A surface that mixes long, positively charged side chains with aromatic and aliphatic ones poses a double problem: a binder must cover the nonpolar groups, yet leave the charges access to water or to a polar partner. The site considered here, on a bacterial RNA polymerase sigma factor, is of this kind. The starting binder is an acidic, 67-residue minibinder with three helices.

Target sequence: MTVADLYEAFEEKLHRFAARLTRDPHTADDLVQETFIRAMAHLDLLGQLNDPQRSAYLHRVLKNLFVDQQLTRQREQALVERLTLETPSATCPAEEVMSPNLFERVPDRYRELLEKRYVLGMTGEEIARELGIPAATVRSRLHLAIKQLRAHKTRYL

Starting binder sequence: SDFYEDLIEFFEELKEWYEEKNPEGADEIEEIFEELKEIIEENDDDFGDFSEDYYELYDEFIDMVLQ

The two are predicted to dock like this:
């Protein structure tokens, strides 16, 4: 498998994805170019994948590049703000306790499940019987809900 | 918006392929897809401002596909 094969198969869809994500055609071109440059380092892996998996891989690479670019812009903006203000006070309490409204940041669709599990103390099997869904479904929904709760919480330190 | 439809189509096509190849994982990937779809629909007017929730679900979805 060559990078030319990947480019022919995926460039148009990736570029449309990047253009919508960035709202800037020049940034989109740069992200797509960088995506394929990184793909060149992994041609052996991509050769073992099928086309759906290659699409998934390339879209993830592009998404991560976009996210990294957004973080860089946020750091540059924060630096500009600090340079226009006196040094911010470092006297914020070091021991900020977790918000008492932990479930407030979780989408409503998971709130009932979290309440049953952690407020009412129900097991996954008990929840499955009450809701009429497979226990495996309860486990995967709880897993996603906890990951989302952790993602929201990590913004504090 | 065309991006909203393109993005959902991307995930839906991967989900359908995965379900065909991995019937035992169909419930899990369908659940992640519905969550992604809901987040995408909530952010249709504000491209590029997807939450950490979106990106975590994105990565979990892709991890399943790449297995």
């Amino acid at each position: 498998m060559t990078v030319a094969d990947l480019y022919e198969a995926f460039e148009e869809k990736l570029h449309r994805f990047a253009a919508r994500l960035t709202r800037d055609p020049h940034t989109a071109d740069d992200l797509v170019q960088e995506t394929f440059i990184r793909a060149m380092a992994h041609l052996d892996l991509l050769g073992q994948l099928n086309d759906p998996q290659r699409s998934a891989y390339l879209h993830r690479v592009l998404k991560n590049l976009f996210v990294d670019q957004q973080l860089t812009r946020q750091r540059e903006q924060a630096l500009v703000e600090r340079l226009t203000l006196e040094t911010p006070s470092a006297t914020c309490p070091a021991e900020e306790v977790m918000s008492p409204n932990l479930f407030e940041r979780v989408p409503d669709r998971y709130r009932e499940l979290l309440e049953k599990r952690y407020v009412l103390g129900m097991t996954g099997e008990e929840i499955a019987r009450e809701l009429g869904i497979p226990a495996a479904t309860v486990r995967s929904r709880l897993h996603l809900a906890i990951k989302q709760l952790r993602a929201h919480k990590t913004r504090y330190l | 918006s065309d991006f909203y439809e393109d993005l959902i189509e991307f995930f839906e096509e991967l989900k359908e392929w995965y379900e065909e190849k991995n019937p035992e994982g169909a419930d899990e990937i369908e659940e992640i897809f519905e969550e992604l779809k809901e987040i995408i629909e909530e952010n249709d007017d504000d491209f590029g401002d997807f939450s950490e929730d979106y990106y975590e679900l994105y990565d979990e979805f892709i991890d399943m596909v790449l297995q």

All structures here are computed models, and the effects on binding are estimated from them without any experimental test. Each variant is made from the incumbent, the best design up to that point, and compared with it.

## Variant 1: positions 31 and 55

The binder receives two mutations, E to Q at position 31 and Y to W at position 55. E31, in the second helix, only grazes target L144, while Y55, in the third, rests against target K63 and V67. Predicted affinity is essentially unchanged, and the starting design remains the incumbent. Q31 has no lasting contact, and W55 covers the same residues as the tyrosine, suggesting that either ring can serve here. Nearby, binder Y58 gains contact with target F17 and loses it with R60.

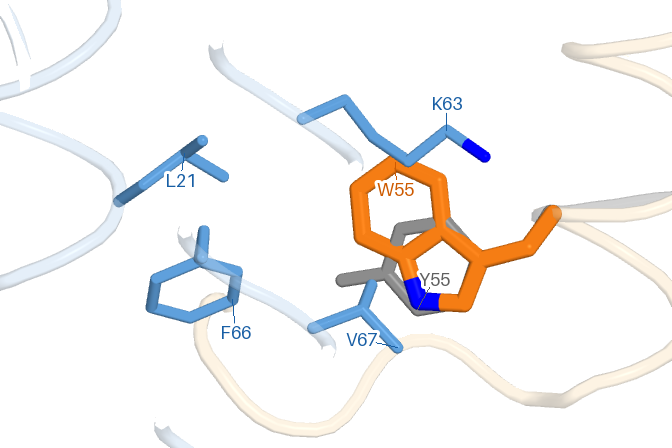
Y to W at position 55 near target L21, K63, F66 and V67, with the old binder overlaid on the new pose; in the close-ups, the old side chain is gray, the new one orange and target residues blue. Only one of the repeated predictions is pictured each time, with dashes for its possible hydrogen bonds; only those that persist from model to model count as bonds in the text.

## Variant 2: position 60

The mutation is E to Q at position 60, where the binder's third helix lies against target K147 and forms a salt bridge with it. The prediction is about level, so the glutamate stays. The pose shifts, and the neutral amide finds no steady partner. The bridge to K147 therefore seems to contribute little.

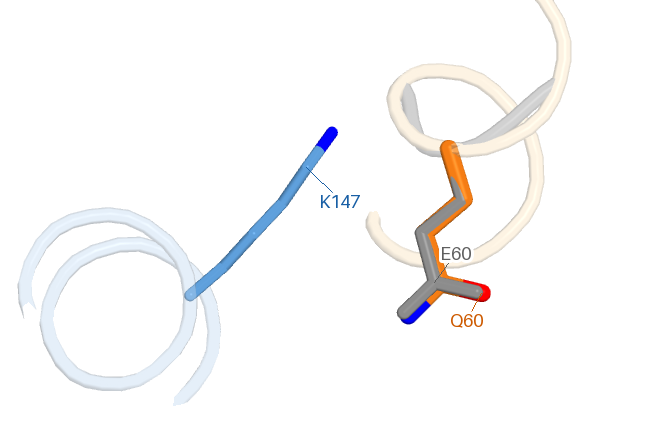
E to Q at position 60 beside target K147, with the old binder overlaid on the new pose.

## Variant 3: position 14

In the binder's first helix, L14 sits against target P52 and A56. Changing L to F at position 14 is predicted to impair binding severely, and the mutation is discarded. The variant cannot be placed on the target with confidence. Proline and alanine offer a firm surface with little give, which may leave no room for a rigid phenyl ring.

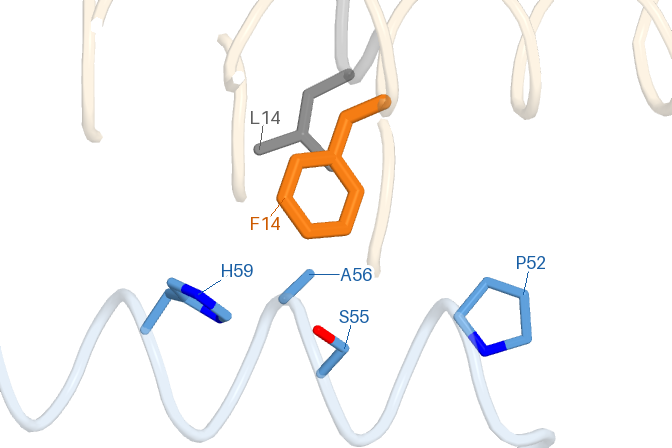
L to F at position 14, with target P52, S55, A56 and H59.

## Variant 4: position 66

Near the binder's C terminus, L66 contacts target Q53 and Y57. With L to V at position 66, predicted affinity falls sharply, and the incumbent stands. No reliable pose emerges. Valine is still nonpolar, but it is shorter and branches next to the backbone, so it may fail to reach the target or may weaken the end of the helix.

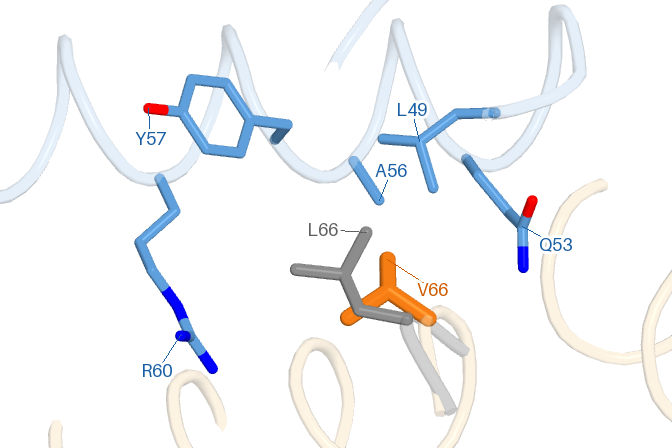
L to V at position 66 among target L49, Q53, A56, Y57 and R60, with the variant overlaid on the earlier pose.

## Variant 5: position 57

This variant changes L to W at position 57, a third-helix residue of the binder that only brushes target Q148. It comes out far behind in the prediction and is dropped. Its placement is uncertain, and so slight an original contact does not explain the loss. The bulky indole might disturb the packing of the binder's own helices.

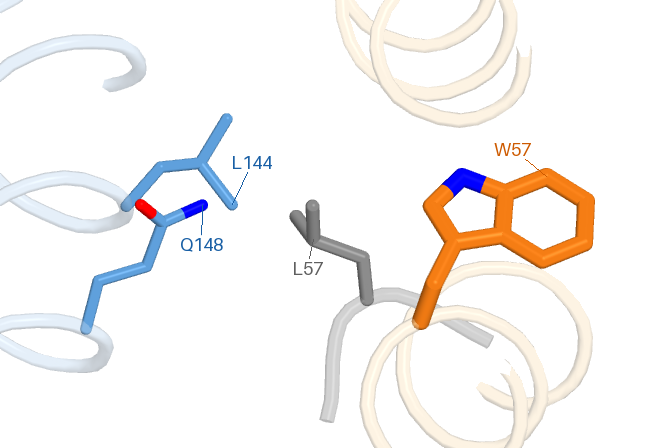
L to W at position 57 near target L144 and Q148, with the variant overlaid on the earlier pose.

## Variant 6: position 59

Binder D59, in the third helix, forms salt bridges with target R60 and K63, along with a backbone hydrogen bond to R60. The mutation is D to Y at position 59. Predicted affinity is much lower, so the aspartate is retained. The model yields no trustworthy complex, plausibly because a large neutral ring cannot replace a compact carboxylate between positive charges.

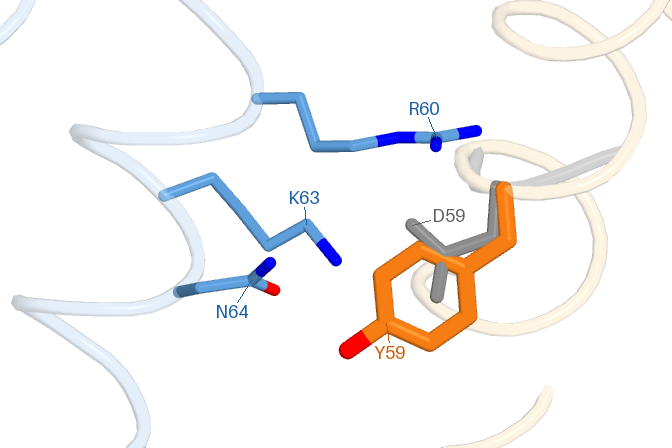
D to Y at position 59 near target R60, K63 and N64, with the variant overlaid on the earlier pose.

## Variant 7: position 53

D to E at position 53 lengthens a third-helix side chain of the binder that has no persistent target contact. Predicted binding hardly changes, and the mutation is not kept. E53 also lacks a partner, which may explain the indifference. The pose moves and binder E13 gains a salt bridge with target K13, without evident benefit.

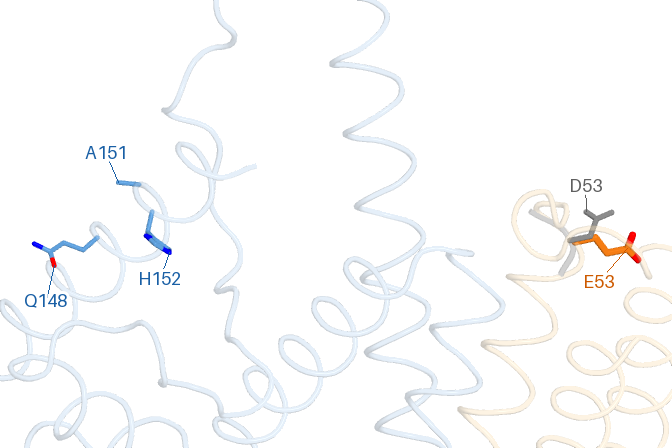
D to E at position 53, with target Q148, A151 and H152.

## Variant 8: position 66

The binder leucine that meets target Q53 and Y57 is replaced again, by L to D at position 66. The variant falls far behind in the prediction, leaving the incumbent in place. No dependable pose is found. Although the site is basic overall, this spot appears to need leucine's nonpolar reach, which both aspartate and valine lack.

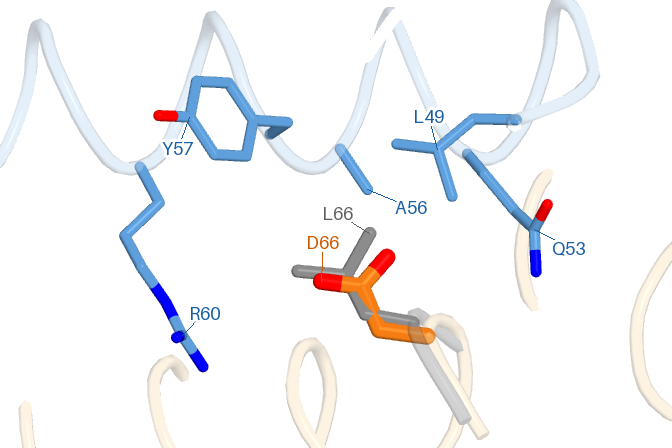
L to D at position 66 among target L49, Q53, A56, Y57 and R60, with the variant overlaid on the earlier pose.

## Variant 9: position 58

Y to F at position 58 removes a hydroxyl from the binder's third helix. The tyrosine lies against target R60 and K63 and hydrogen-bonds to the backbone of target H59. The mutation is predicted to improve binding, and this variant becomes the incumbent. In a shifted pose, F58 keeps R60 and K63 and also meets target F17. Hydrogen bonds at an interface must repay the cost of displacing water, and here a wholly nonpolar ring beside F17 seems the better trade.

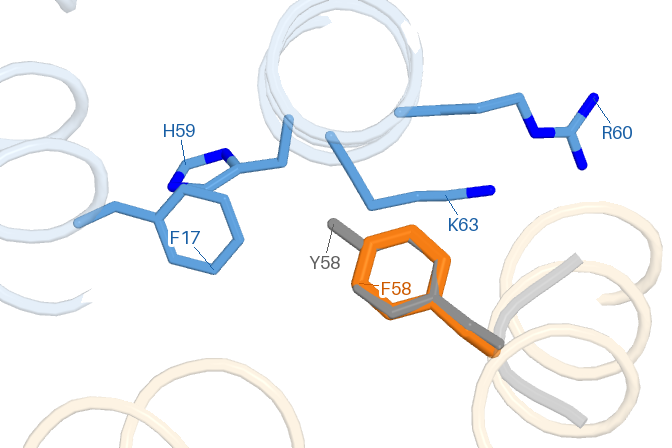
Y to F at position 58, with target F17, H59, R60 and K63.

## Variant 10: position 63

Binder D63, further along the same helix, forms a salt bridge with target R60. After D to W at position 63, predicted affinity is about the same, and the mutation is set aside. The pose shifts, with W63 against target I133 and R141. Binder F3 gains a backbone hydrogen bond to target R20, and binder E28 meets target R109 in a salt bridge, but binder D59 loses its polar links to R60. These gains and losses may roughly cancel.

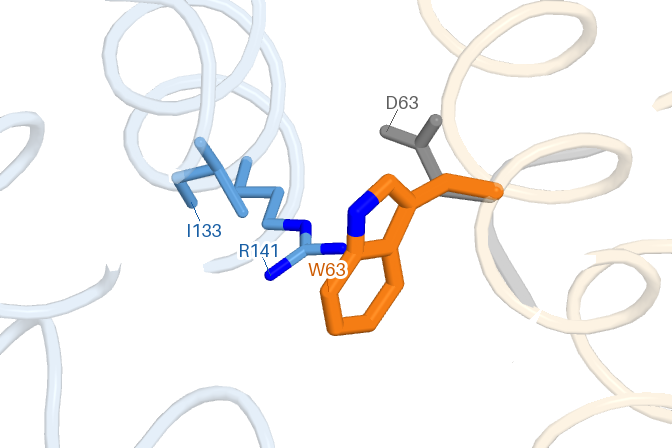
D to W at position 63 near target I133 and R141, with the old binder overlaid on the new pose.

## Variant 11: position 2

The mutation is D to G at position 2, in the binder's N-terminal loop. This aspartate forms a salt bridge with target R20 in the starting design but only skims it in the incumbent. Predicted affinity rises, and the glycine is carried forward with F58. G2 is just as marginal a contact, but the pose adjusts and binder L7 now reaches R20. The benefit may be indirect, with a more flexible terminus letting the first helix settle against the target.

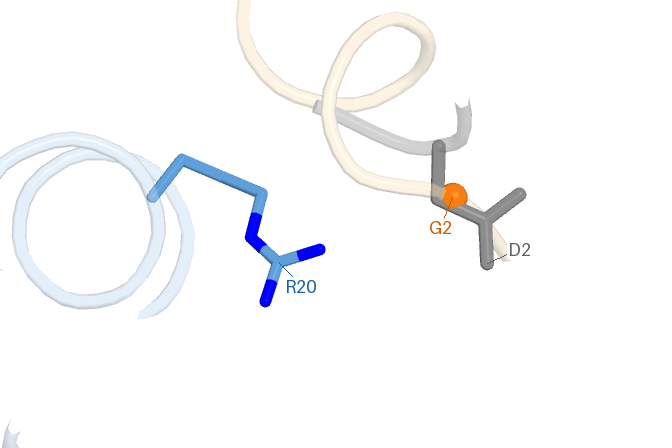
D to G at position 2, with target R20.

## Variant 12: positions 7 and 47

This variant combines L to M at position 7 with F to G at position 47. Binder L7, in the first helix, touches target F17 and R20; binder F47, in the loop before the third helix, leans on target R23. The pair comes out far ahead in the prediction, and both mutations enter the incumbent. In the shifted pose, M7 adds target L21 to the leucine's partners, and G47 makes a backbone hydrogen bond to R23. Binder Y4 now lies against R20 and hydrogen-bonds to R23. Flexible methionine may fit the nonpolar patch better, and removing the ring may open access to R23, but their contributions cannot be separated.

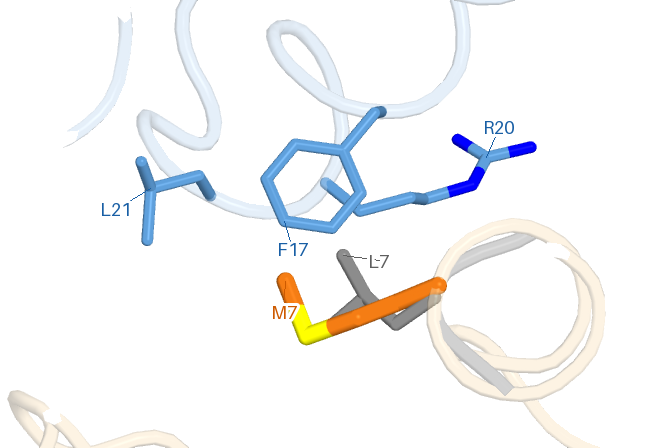
L to M at position 7 near target F17, R20 and L21, with the old binder overlaid on the new pose.

## Variant 13: position 53

D to E at position 53 is now applied to the current incumbent, where the aspartate still has no stable target contact. Predicted affinity holds roughly steady, and the incumbent is unchanged. The glutamate again stays unpaired, consistent with a position outside the interface. The backbone hydrogen bond from binder G47 to target R23 disappears at no apparent cost.

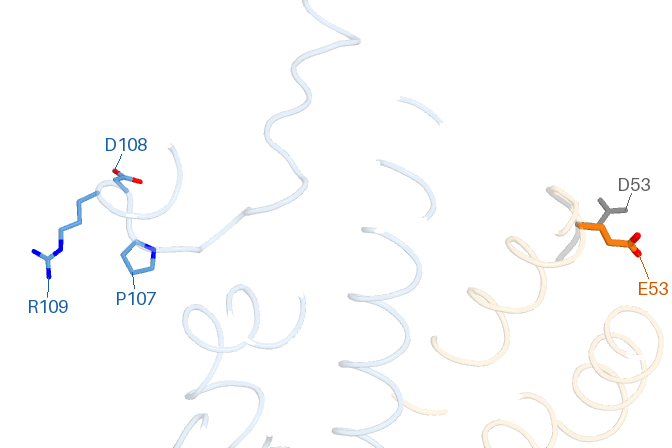
D to E at position 53, with target P107, D108 and R109.

## Variant 14: positions 10 and 63

The mutations are F to T at position 10 and D to Q at position 63. Binder F10, in the first helix, contacts target F17 and H59, while binder D63 pairs with target R60. Together they are predicted to impair binding, and neither is kept. The pose shifts; T10 retains the same neighbors, but Q63 only grazes R60. Threonine's smaller nonpolar surface may be the larger problem, since tryptophan is tolerated at position 63. That variant gains other contacts, however, so the lost charge could also matter here.

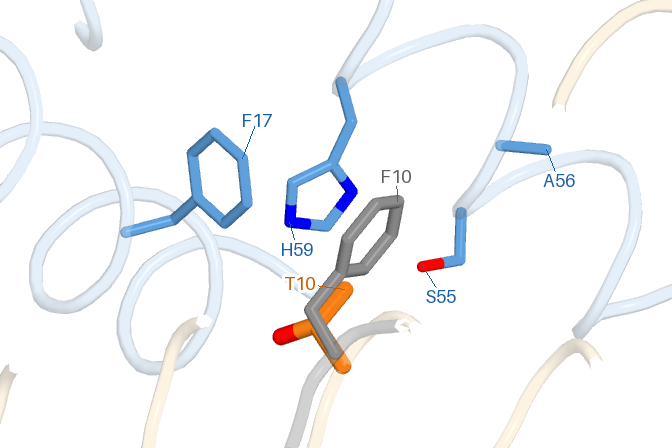
F to T at position 10, with target F17, S55, A56 and H59.

## Variant 15: positions 13 and 66

E to Q at position 13 accompanies L to S at position 66. In the incumbent, binder E13 forms a salt bridge with target K13, and binder L66 rests on target Q53. Predicted affinity drops steeply, and both mutations are rejected. The complex cannot be modeled with confidence. Losing the leucine could suffice, given the results with valine and aspartate, but the effect of neutralizing E13 is not isolated.

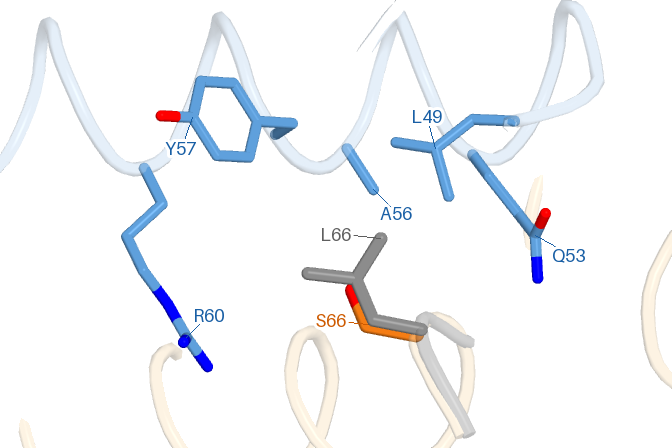
L to S at position 66 among target L49, Q53, A56, Y57 and R60, with the variant overlaid on the earlier pose.

## Variant 16: position 35

E to R at position 35 reverses a charge in the binder's second helix. The glutamate pairs with target R109 in the starting design but has no regular partner in the incumbent. The prediction favors neither sequence, so E35 remains. The arginine also makes no steady contact, which probably explains why the sign of the charge matters so little.

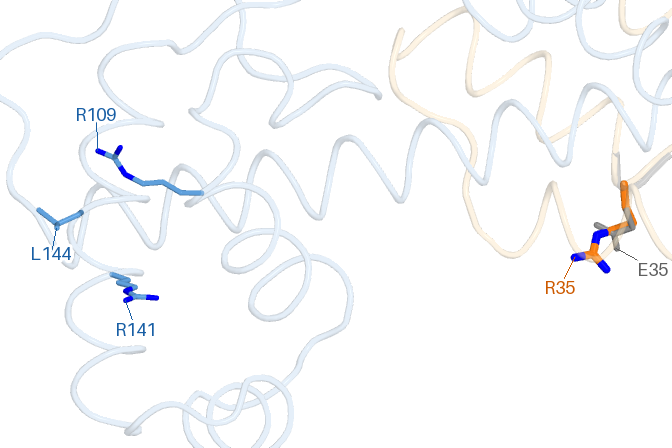
E to R at position 35, with target R109, R141 and L144.

## Variant 17: position 49

Binder D49, in the loop before the third helix, is in faint contact with target Q70. D to E at position 49 leaves predicted binding much as it was and is not adopted. The longer side chain forms a hydrogen bond to Q70, while binder G47 loses its backbone bond to target R23. The changes may offset each other, or both bonds may be worth little.

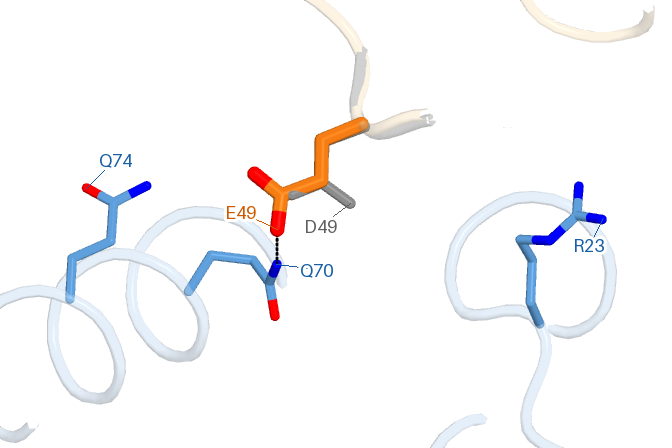
D to E at position 49, with target R23, Q70 and Q74.

## Variant 18: position 59

The mutation is D to I at position 59, where the binder's aspartate still pairs with target R60 and K63 and makes a backbone hydrogen bond to R60. Predicted affinity is far lower, and the incumbent is retained. No credible pose results. Isoleucine and tyrosine differ in shape but both remove the negative charge, which points to the carboxylate as the likely requirement.

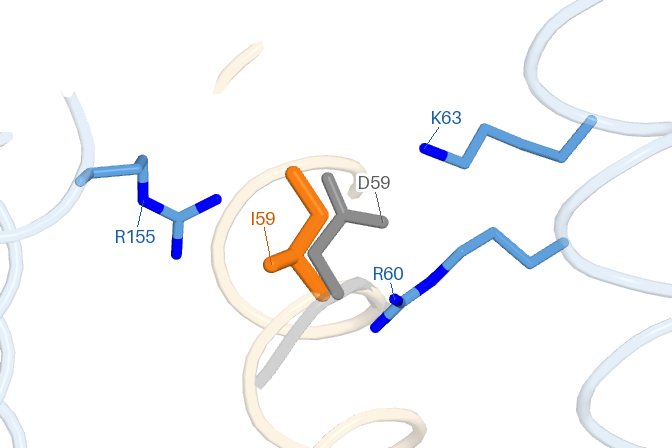
D to I at position 59 near target R60, K63 and R155, with the variant overlaid on the earlier pose.

## The final design and the site's preferences

The best design overall is variant 12, which carries D to G at position 2, L to M at position 7, F to G at position 47 and Y to F at position 58. It comes out far ahead of the starting design in the prediction, with a confidently modeled interface.

Final binder sequence: SGFYEDMIEFFEELKEWYEEKNPEGADEIEEIFEELKEIIEENDDDGGDFSEDYYELFDEFIDMVLQ

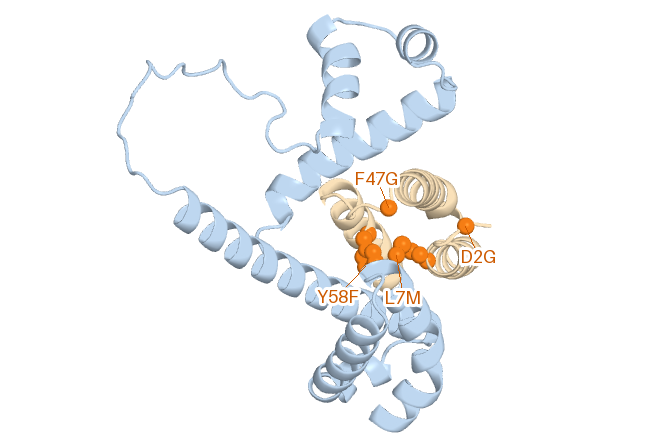
The whole final complex, with the target pale blue, the binder pale orange and the side chains that differ from the start as orange spheres.

The predictions favor a nonpolar center built from the binder's first and third helices. M7, F10, F11 and F58 gather around target F17, with phenylalanine preferred to tyrosine at position 58. Binder L14, W17, I62, V65 and L66 cover the target stretch that includes P52, Q53 and A56. Leucine is favored at positions 14 and 66, while position 55 appears to accept tyrosine or tryptophan against target K63 and V67.

Among the charges tested, the predictions most clearly favor aspartate at binder position 59, facing target R60 and K63. Charge seems much less important at positions 35 and 60. Near target R20 and R23, they favor glycine at binder position 2 and the combination of M7 with G47, in a pose that also engages F3, Y4 and D6.

The predicted liabilities are a large ring at position 14 or 57, a shorter or polar side chain at position 66, an uncharged one at position 59, and the joint loss of F10 and D63. Extra polar contacts at the rim bring no clear predicted gain by themselves.